Changing an antibody Fv against C.ClaIP, step by step

The target was C.ClaIP from Bacillales: MIIRSMKNDNDVILTQEIKRIEFQKAFGKNIKRLRQQQELTQDRLGYLAELDRSYIGGIERGERNVCLSNIKRIADALKVSVNDLFNFKEATTYEELCTND

The starting antibody Fv, numbered sequentially along each chain, was: VH: QVQLQESGPGLVKPSETLSLTCTVSGGSISSSRRSWGWIRQPPGKGLEWIGSIFSSGSTSYNPSLKSRVTISVDTSKNQFSLKMNSMTAADTAVYYCARIIFAARSGGGGSIVATVPYWGQGTLVTVSS VL: QSALTQPPSVSGAPGQRVAISCTGSSASSAMSSSVHWYQQLPRTAPKLLIYGDNKRKSGVPDRFSGSQSGTSASLVITGLQPEDEADYFCQSWDNTLSEAVFGTGTKVTVL

Predicted starting complex, target first:
């Protein structure tokens, strides 16, 4: 039996975390775009989705891992399909590396 | 406005475990975008990354230290911590907690980029021998 | 093992230009990632000065600039001031070793 060297765990872990962060940022930007296209405030979207305005703000900034039930609430509140919430390109970007975000 | 402050004992006996805590103020440690880490500097020498932790609980460690390092987070106290087993005189250093940003390099085949925009004040840990 | 090598020291008179090199070893993949620079004043923590090869962090004077080419990166200080006397470290991510790597450090002395 030949034992092969294992890929370094850091590559796997960091790649997965970076992808998660970028996906959440792209999702949040698309929520914001859809909300603004309907001329809704974060307050109004929160009211329609039965979610706090601060929670909506966190989603739009990519700071929340949104559960499926809340994704559905947002889609219903925006009167779009769940698919429409995911209609964005996953942009892997070399963003601000020292930002306060 | 994020500020970081290390706390813990300044003296550790050989073979014992170092335990340090970093208190974060001016921002939440539980943001899913943020990662936090530890970096050390032996007196008069260079800097060495120890490891990092994400809000997900995922950790990334310096391969040369991984077997004796544990980094954890306590969201209720807005703190993260370092435990390092089997301390020796070679581990005498100033220990910094830090905010670390990981990103993928655009157009670089997904190469990882890491920056350290915020550092704690540092705490000297001496391992007496 | 991969290392980022810097000259141990450089010096210049006030107003002069100094340059600090940061060179990866022939086997290093640290220079395949972006290079960042930190200033460490005596008895203080390092602070980020230049990131992404050439971008200045907010509040950093424009007399500091960075560049990267091939296996080497450079930090340049023009108009050297007495307060620039510090240790300077480059830093990158080594994609082969999967770890953050700091340069060996350069002490800048203002004559």
């Amino acid at each position: 039996m030949i034992i092969r060297s294992m890929k370094n765990d850091n590559d796997v872990i960091l790649t997965q975390e970076i992808k998660r962060i970028e996906f959440q940022k792209a999702f949040g930007k698309n929520i914001k775009r859809l909300r603004q296209q309907q001329e809704l405030t974060q307050d109004r979207l929160g009211y329609l989705a039965e979610l706090d305005r601060s929670y909506i703000g966190g989603i739009e900034r990519g700071e929340r891992n949104v559960c499926l039930s809340n994704i559905k609430r947002i889609a219903d509140a925006l009167k779009v399909s769940v698919n429409d919430l995911f209609n964005f390109k996953e942009a892997t970007t070399y963003e601000e590396l020292c930002t306060n975000d | 406005q994020v500020q970081l402050q290390e706390s813990g004992p300044g003296l550790v006996k050989p073979s014992e475990t170092l335990s340090l805590t970093c208190t974060v103020s001016g921002g939440s440690i539980s943001s899913s975008r943020r990662s936090w880490g530890w970096i050390r500097q032996p007196p008069g020498k260079g800097l060495e990354w120890i490891g990092s932790i994400f809000s997900s609980g995922s950790t990334s460690y310096n391969p040369s230290l991984k077997s004796r390092v544990t980094i954890s987070v306590d969201t209720s106290k807005n703190q993260f911590s370092l435990k390092m087993n089997s301390m020796t005189a070679a581990d005498t250093a100033v220990y910094y907690c830090a905010r670390i940003i990981f990103a993928a390099r655009s157009g670089g085949g997904g190469s990882i980029v890491a920056t350290v925009p915020y550092w704690g004040q540092g705490t000297l840990v001496t391992v007496s021998s | 093992q991969s290392a980022l090598t810097q000259p141990p020291s450089v010096s210049g008179a006030p107003g002069q230009r100094v340059a600090i090199s940061c060179t990866g070893s022939s086997a290093s993949s640290a220079m395949s990632s972006s290079v960042h620079w930190y200033q460490q004043l005596p008895r203080t923590a390092p602070k980020l000065l230049i990131y992404g090869d050439n971008k200045r962090k907010s509040g950093v004077p424009d007399r500091f600039s960075g560049s990267q080419s091939g296996t080497s990166a450079s930090l340049v200080i023009t108009g050297l001031q007495p307060e620039d006397e510090a240790d300077y470290f480059c830093q990158s991510w080594d994609n082969t070793l999967s770890e953050a790597v700091f340069g060996t450090g350069t002490k800048v002395t203002v004559l």

All structures and binding changes described here were computed with a model, not measured.

The first step combined VH Ala104Leu with VL Ser98Gly, and the predicted effect on affinity was beneficial. In CDR-H3, alanine had only grazed the target, whereas leucine packed against its helical residues Thr15, Ile18 and Lys19. In CDR-L3, glycine gave up serine's contacts with target Asn8 and Asp11 but kept a backbone hydrogen bond to Asn10, and VL Trp93 now bonded to Asp11. Added nonpolar burial plausibly helped, although neither change was tested alone. This variant became the reference, the design on which further changes were built.

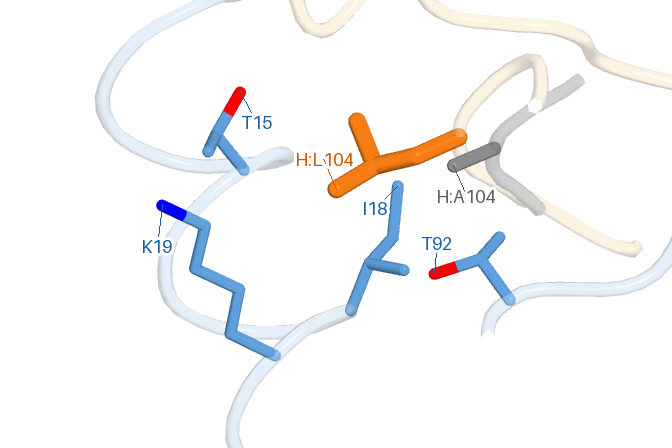
VH Ala104Leu, with the old side chain in gray, the new one in orange, and target Thr15, Ile18 and Lys19 in blue. Only one of the repeated predictions is pictured each time, with dashes for its possible hydrogen bonds; the text follows the consensus of the predictions, so the two can differ.

Next came VH Ser31Arg, with a predicted outcome of essentially unchanged affinity. This CDR-H1 residue still packed against target Glu63 and added a salt bridge to it, but also brought positive charge close to target Arg61. Attraction and repulsion may have cancelled, and serine was retained.

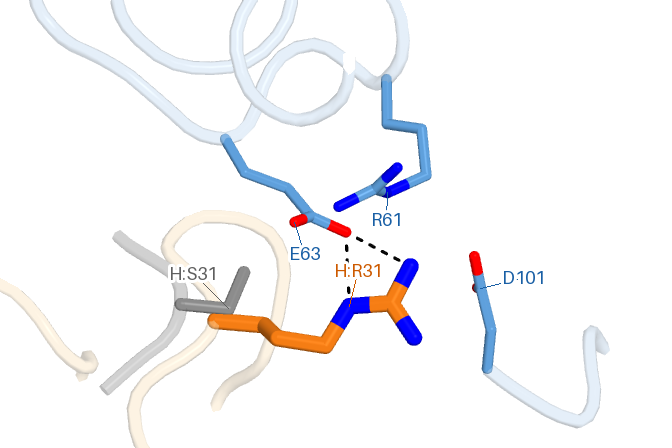
VH Ser31Arg beside target Arg61 and Glu63.

For the variant with VH Ser32Tyr and VL Trp93Lys, predicted affinity fell far below the reference. The serine had hydrogen-bonded to target Arg20, Gln24 and Glu63, while the tryptophan had covered target Asn10 and Leu14 and bonded to Asp11. The new complex could not be modelled reliably, so crowding by tyrosine and loss of aromatic packing were only possible explanations. Both changes were dropped.

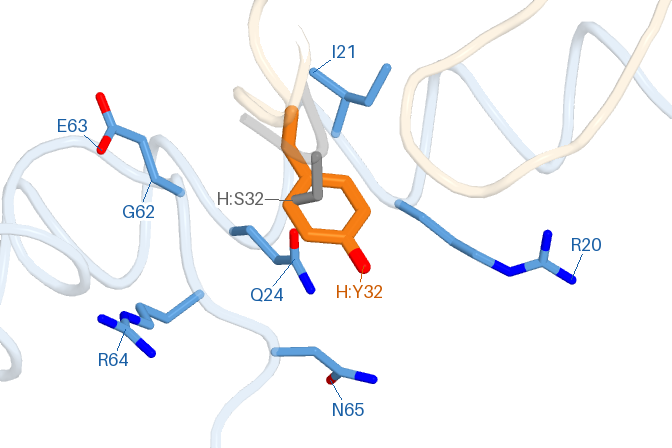
VH Ser32Tyr near target Arg20, Gln24 and Glu63.

The expected effect of VL Tyr51Ile with VL Gly98Leu was strongly detrimental. The framework tyrosine had rested against target Leu97 and Cys98, and the glycine backbone had bonded to target Asn10. Leucine may have been too bulky for the glycine's site, but no dependable structure emerged to check this. The reference was kept.

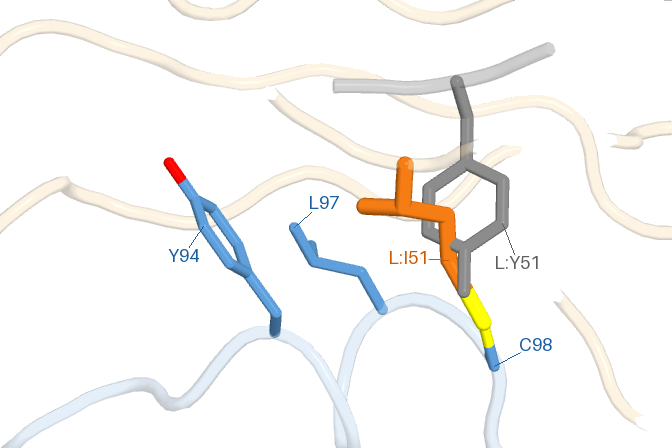
VL Tyr51Ile with target Tyr94, Leu97 and Cys98.

The fifth step paired VH Ser32Ala with VL Leu97Ile, and the prediction was no real change in affinity. Alanine lost the serine's hydrogen bonds and only brushed the target, while VL position 97 remained at the fringe of target Asn8. The serine's bonds therefore seemed to contribute little overall, perhaps because water could replace them. Neither change was adopted.

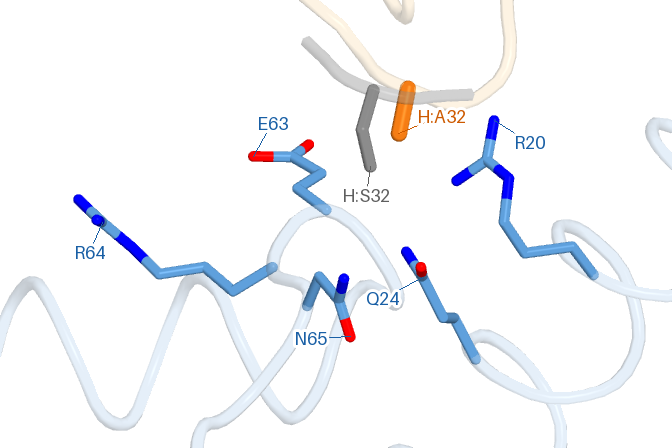
VH Ser32Ala alongside target Arg20, Gln24 and Glu63.

With VH Ser60Asp and VL Tyr51Phe, modelled affinity fell steeply, and the pair was discarded. The CDR-H2 serine had bonded to target Asn10 and packed against Leu14. Phenylalanine removed only a hydroxyl from the ring facing target Leu97 and Cys98, whereas aspartate introduced a charge beside a nonpolar surface. That made aspartate the likelier cause, though the binding geometry was too uncertain to confirm it.

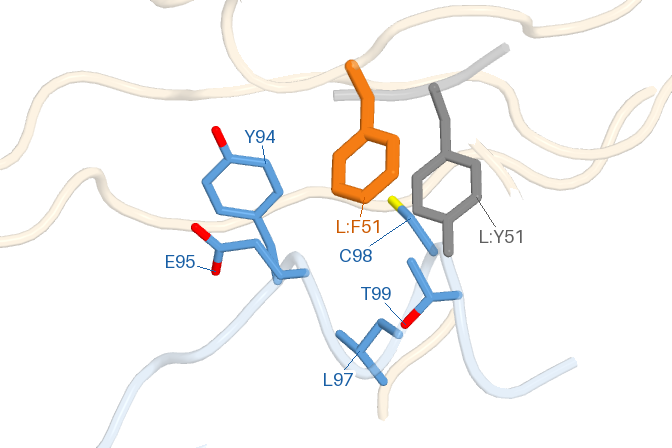
VL Tyr51Phe near target Tyr94, Leu97 and Cys98.

The computed effect of VH Ser60Val with VH Ile101Ser was beneficial. Valine exchanged the hydrogen bond to target Asn10 for packing against Asn10, Ile13 and Leu14, a plausible match for this partly nonpolar helix face. The new CDR-H3 serine lost contact with target Cys98 but stayed against Leu97 and bonded to its backbone. Elsewhere, the salt bridge from VH Lys66 to target Asp9 disappeared. The two contributions could not be separated, and both changes entered the reference.

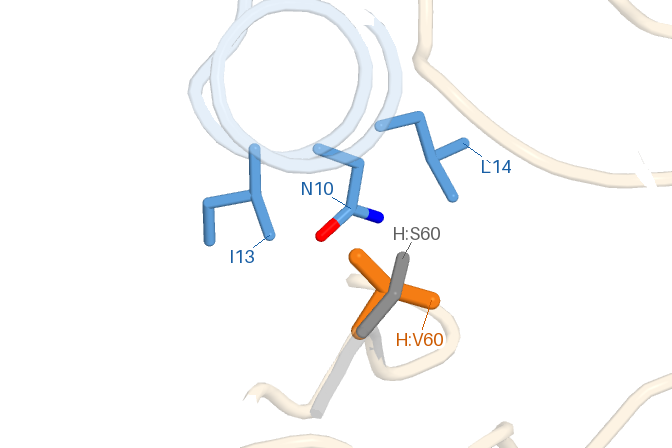
VH Ser60Val with target Asn10, Ile13 and Leu14.

VH Tyr118Trp and VL Asn95Ser followed, with no appreciable change in affinity predicted. At the end of CDR-H3, tryptophan traded a hydrogen bond to target Asn100 for packing against Asn100 and Asp101. VL position 95 held target Asn8 through its backbone, which serine did equally well. The reference stood.

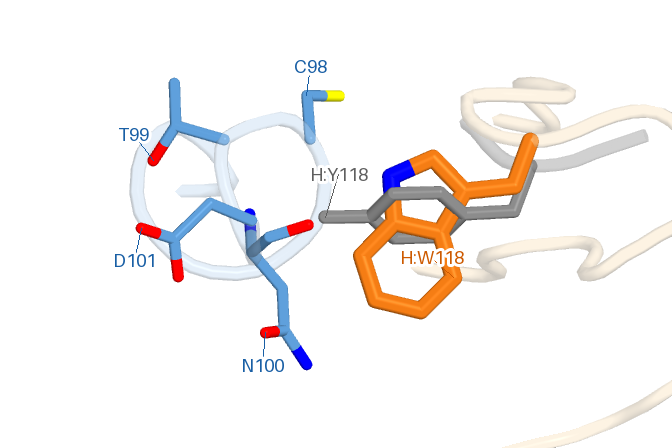
VH Tyr118Trp beside target Asn100 and Asp101.

For VH Ser31Asn with VH Ser32Met, predicted affinity rose. Asparagine lay against target Glu63, as serine had. Methionine lost the side-chain hydrogen bonds to target Gln24 and Glu63 but packed against Glu63, while its backbone kept a bond to that residue and gained one to Arg20. A long, flexible side chain may have fitted this loop better, although its effect was not isolated. Both changes were carried forward.

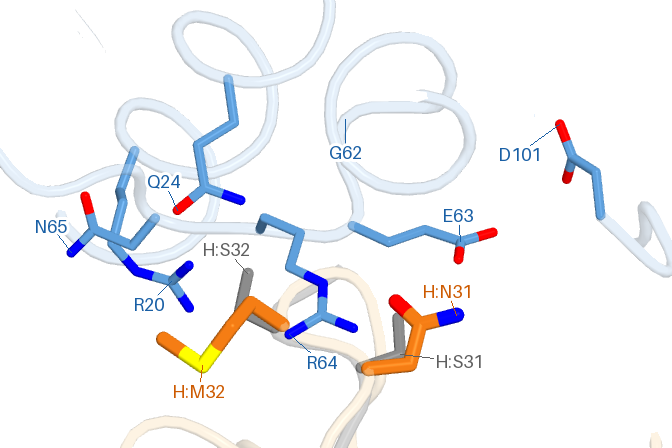
VH Ser31Asn and Ser32Met among target Arg20, Gln24 and Glu63.

The predicted effect of VH Asn31Gly with VL Gly98Ser was severely detrimental. Glycine nearly lost touch with target Glu63. Serine restored its original hydrogen bond to target Asp11, yet the backbone bonds from VH Met32 to target Arg20 and from VL Asn95 to target Asn8 vanished. Either loop may have shifted, showing how one recovered bond can accompany losses nearby. Neither change was kept.

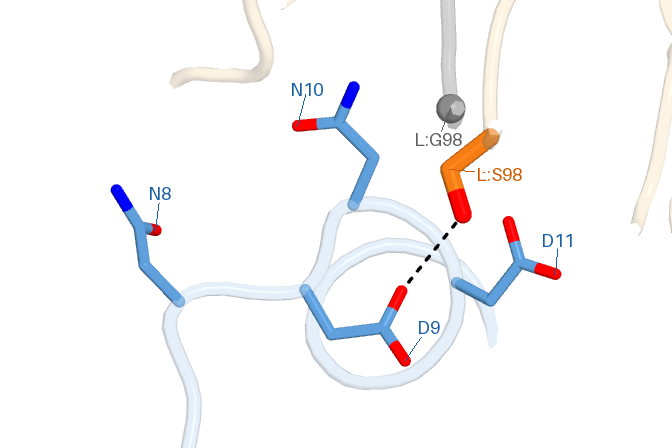
VL Gly98Ser next to target Asn8, Asn10 and Asp11.

The next step joined VH Arg33Tyr to VH Gly107Asn, and the predicted outcome was a loss of affinity. Tyrosine retained packing against target Ile21, Lys25 and Glu63 but lacked arginine's salt bridge to Glu96 and hydrogen bond to the Arg61 backbone. VH position 107 went from marginal contact to nothing persistent. The cost could have come from the missing polar contacts or from reduced CDR-H3 flexibility, and the pair was set aside.

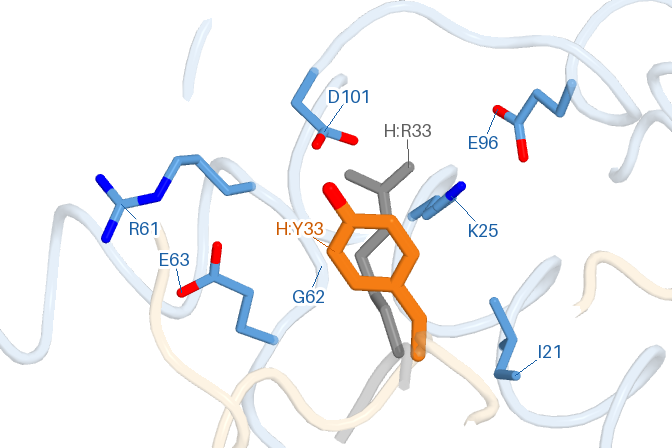
VH Arg33Tyr with target Ile21, Lys25, Arg61 and Glu96.

For VL Asn95Thr, modelled affinity stayed level. Threonine preserved the backbone hydrogen bond to target Asn8, as serine had earlier, suggesting that these small polar side chains were interchangeable here. A new salt bridge from VH Arg34 to target Asp101 brought no evident benefit, and asparagine remained.

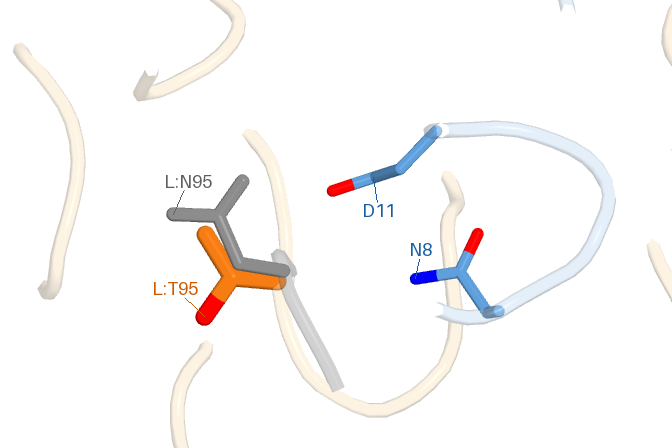
VL Asn95Thr near target Asn8 and Asp11.

VL Tyr51Val had essentially no expected effect on affinity. The smaller side chain still reached target Cys98 but no longer Leu97. The aromatic ring thus appeared dispensable in this reference, a reason for caution in blaming the earlier paired losses on VL position 51. Tyrosine stayed in place.

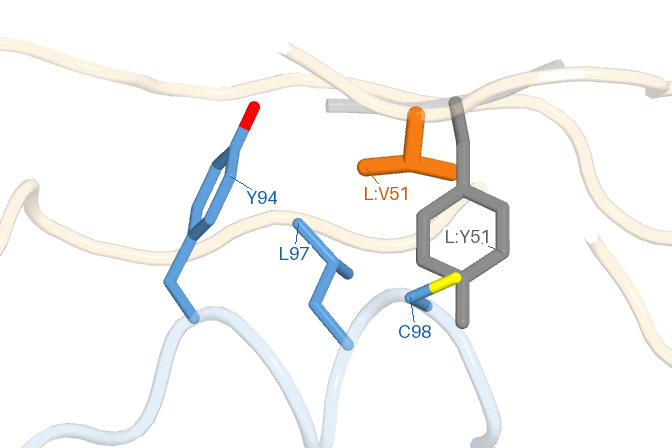
VL Tyr51Val beside target Leu97 and Cys98.

VH Asn31His and VH Ser106Asn were then tried together, giving a predicted loss of affinity. Histidine still packed against target Glu63, and VH position 106 remained peripheral, so the direct contacts did not explain the result. Farther away, VH Arg99 lost its bond to target Thr99 and VH Thr115 its packing against target Leu97. The reference was unchanged.

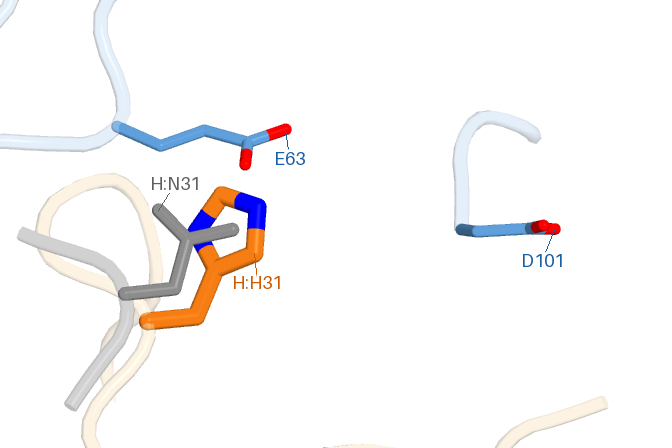
VH Asn31His with target Glu63 and Asp101.

With VH Arg33Gln and VL Leu97Asn, computed affinity held level. Glutamine gave up the salt bridge to target Glu96, but removed the like-charge contact with Lys25 and bonded to the backbones of Ile21 and Gly62. Those bonds, which tyrosine had not made, may have compensated. VL position 97 again only skimmed target Asn8, and neither change was taken up.

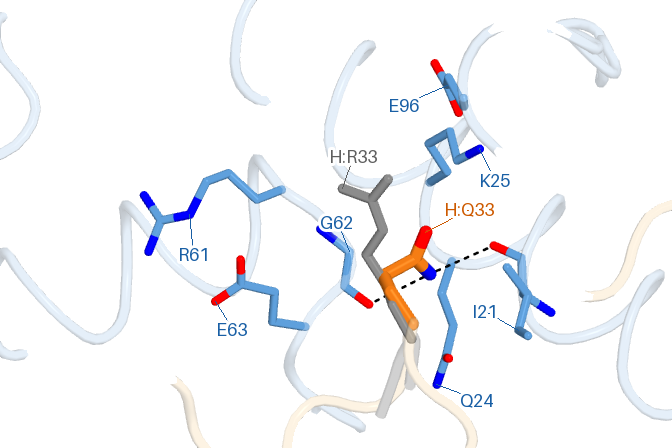
VH Arg33Gln among target Ile21, Lys25, Gly62 and Glu96.

The predicted effect of VH Tyr118Ile was beneficial. Isoleucine replaced the hydrogen bond to target Asn100 with packing. VH Val2 also gained a backbone-to-backbone bond with Asn100 and contact with target Asp101, while VH Arg33 formed a salt bridge to target Glu95. Since tryptophan had packed here without a gain in its paired step, the smaller side chain may have let the target's tail settle closer. The change joined the reference.

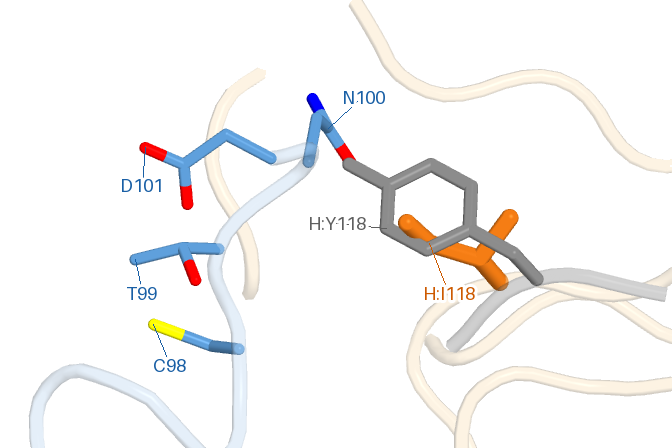
VH Tyr118Ile alongside target Thr99, Asn100 and Asp101.

For VH Leu104Gly with VL Tyr51Ile, the predicted outcome was a loss of affinity. Glycine gave up the packing against target Thr15, Ile18 and Lys19 and a backbone bond to Tyr94, whereas isoleucine kept contact with target Leu97 and Cys98. Given the tolerance for valine at VL position 51, losing leucine was the likelier cause, though unproven. Both changes were rejected.

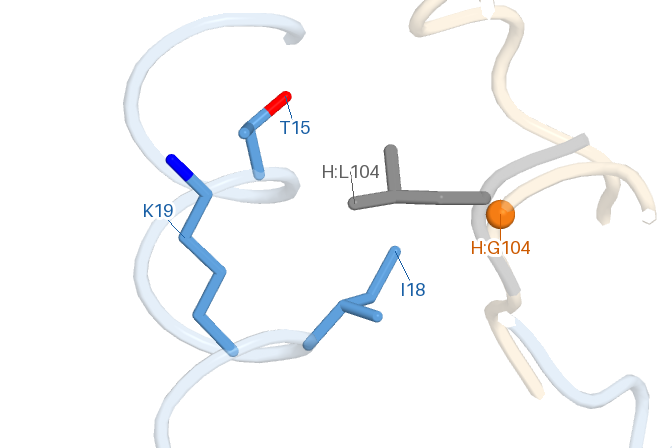
VH Leu104Gly facing target Thr15, Ile18 and Lys19.

The best design overall carried VH Ser31Asn, Ser32Met, Ser60Val, Ile101Ser, Ala104Leu and Tyr118Ile, together with VL Ser98Gly, and was predicted to bind far better than the start. Its sequence was: VH: QVQLQESGPGLVKPSETLSLTCTVSGGSISNMRRSWGWIRQPPGKGLEWIGSIFSSGSTVYNPSLKSRVTISVDTSKNQFSLKMNSMTAADTAVYYCARISFALRSGGGGSIVATVPIWGQGTLVTVSS VL: QSALTQPPSVSGAPGQRVAISCTGSSASSAMSSSVHWYQQLPRTAPKLLIYGDNKRKSGVPDRFSGSQSGTSASLVITGLQPEDEADYFCQSWDNTLGEAVFGTGTKVTVL

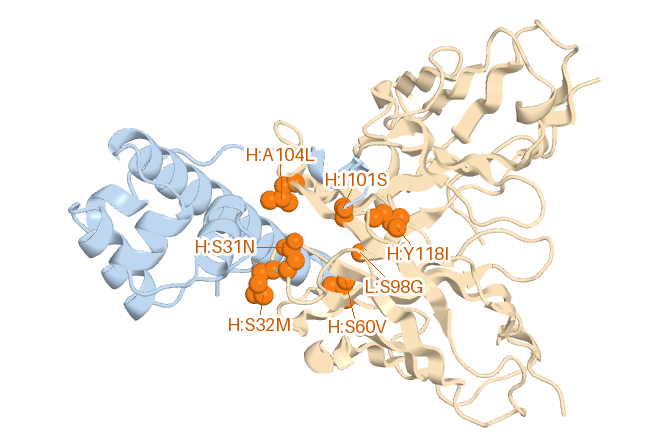
The whole final complex, with the target in pale blue, the binder in pale orange and the side chains that differ from the start as orange spheres.

Taken together, the predictions favored nonpolar cover for the target helix from Asn10 to Ile21, supplied by VH Val60 and Leu104 alongside VH Phe54, VH Phe102 and VL Trp93. VH Ser56 and Ser58, never varied, provided hydrogen bonds to target Glu17. Around target Glu63, the preferred combination was VH Asn31 and Met32, with a long hydrogen-bond donor, arginine or glutamine, at VH position 33. The target's acidic tail was met by VH Arg34 and Arg99, a small polar residue at VH position 101, and isoleucine at VH position 118, the only gain traced to a single change.

The predictions also favored keeping glycine at VL position 98. They argued against aspartate at VH 60, lysine at VL 93, tyrosine at VH 32 or 33, glycine or histidine at VH 31, and glycine at VH 104, although each of these warnings came from a paired change.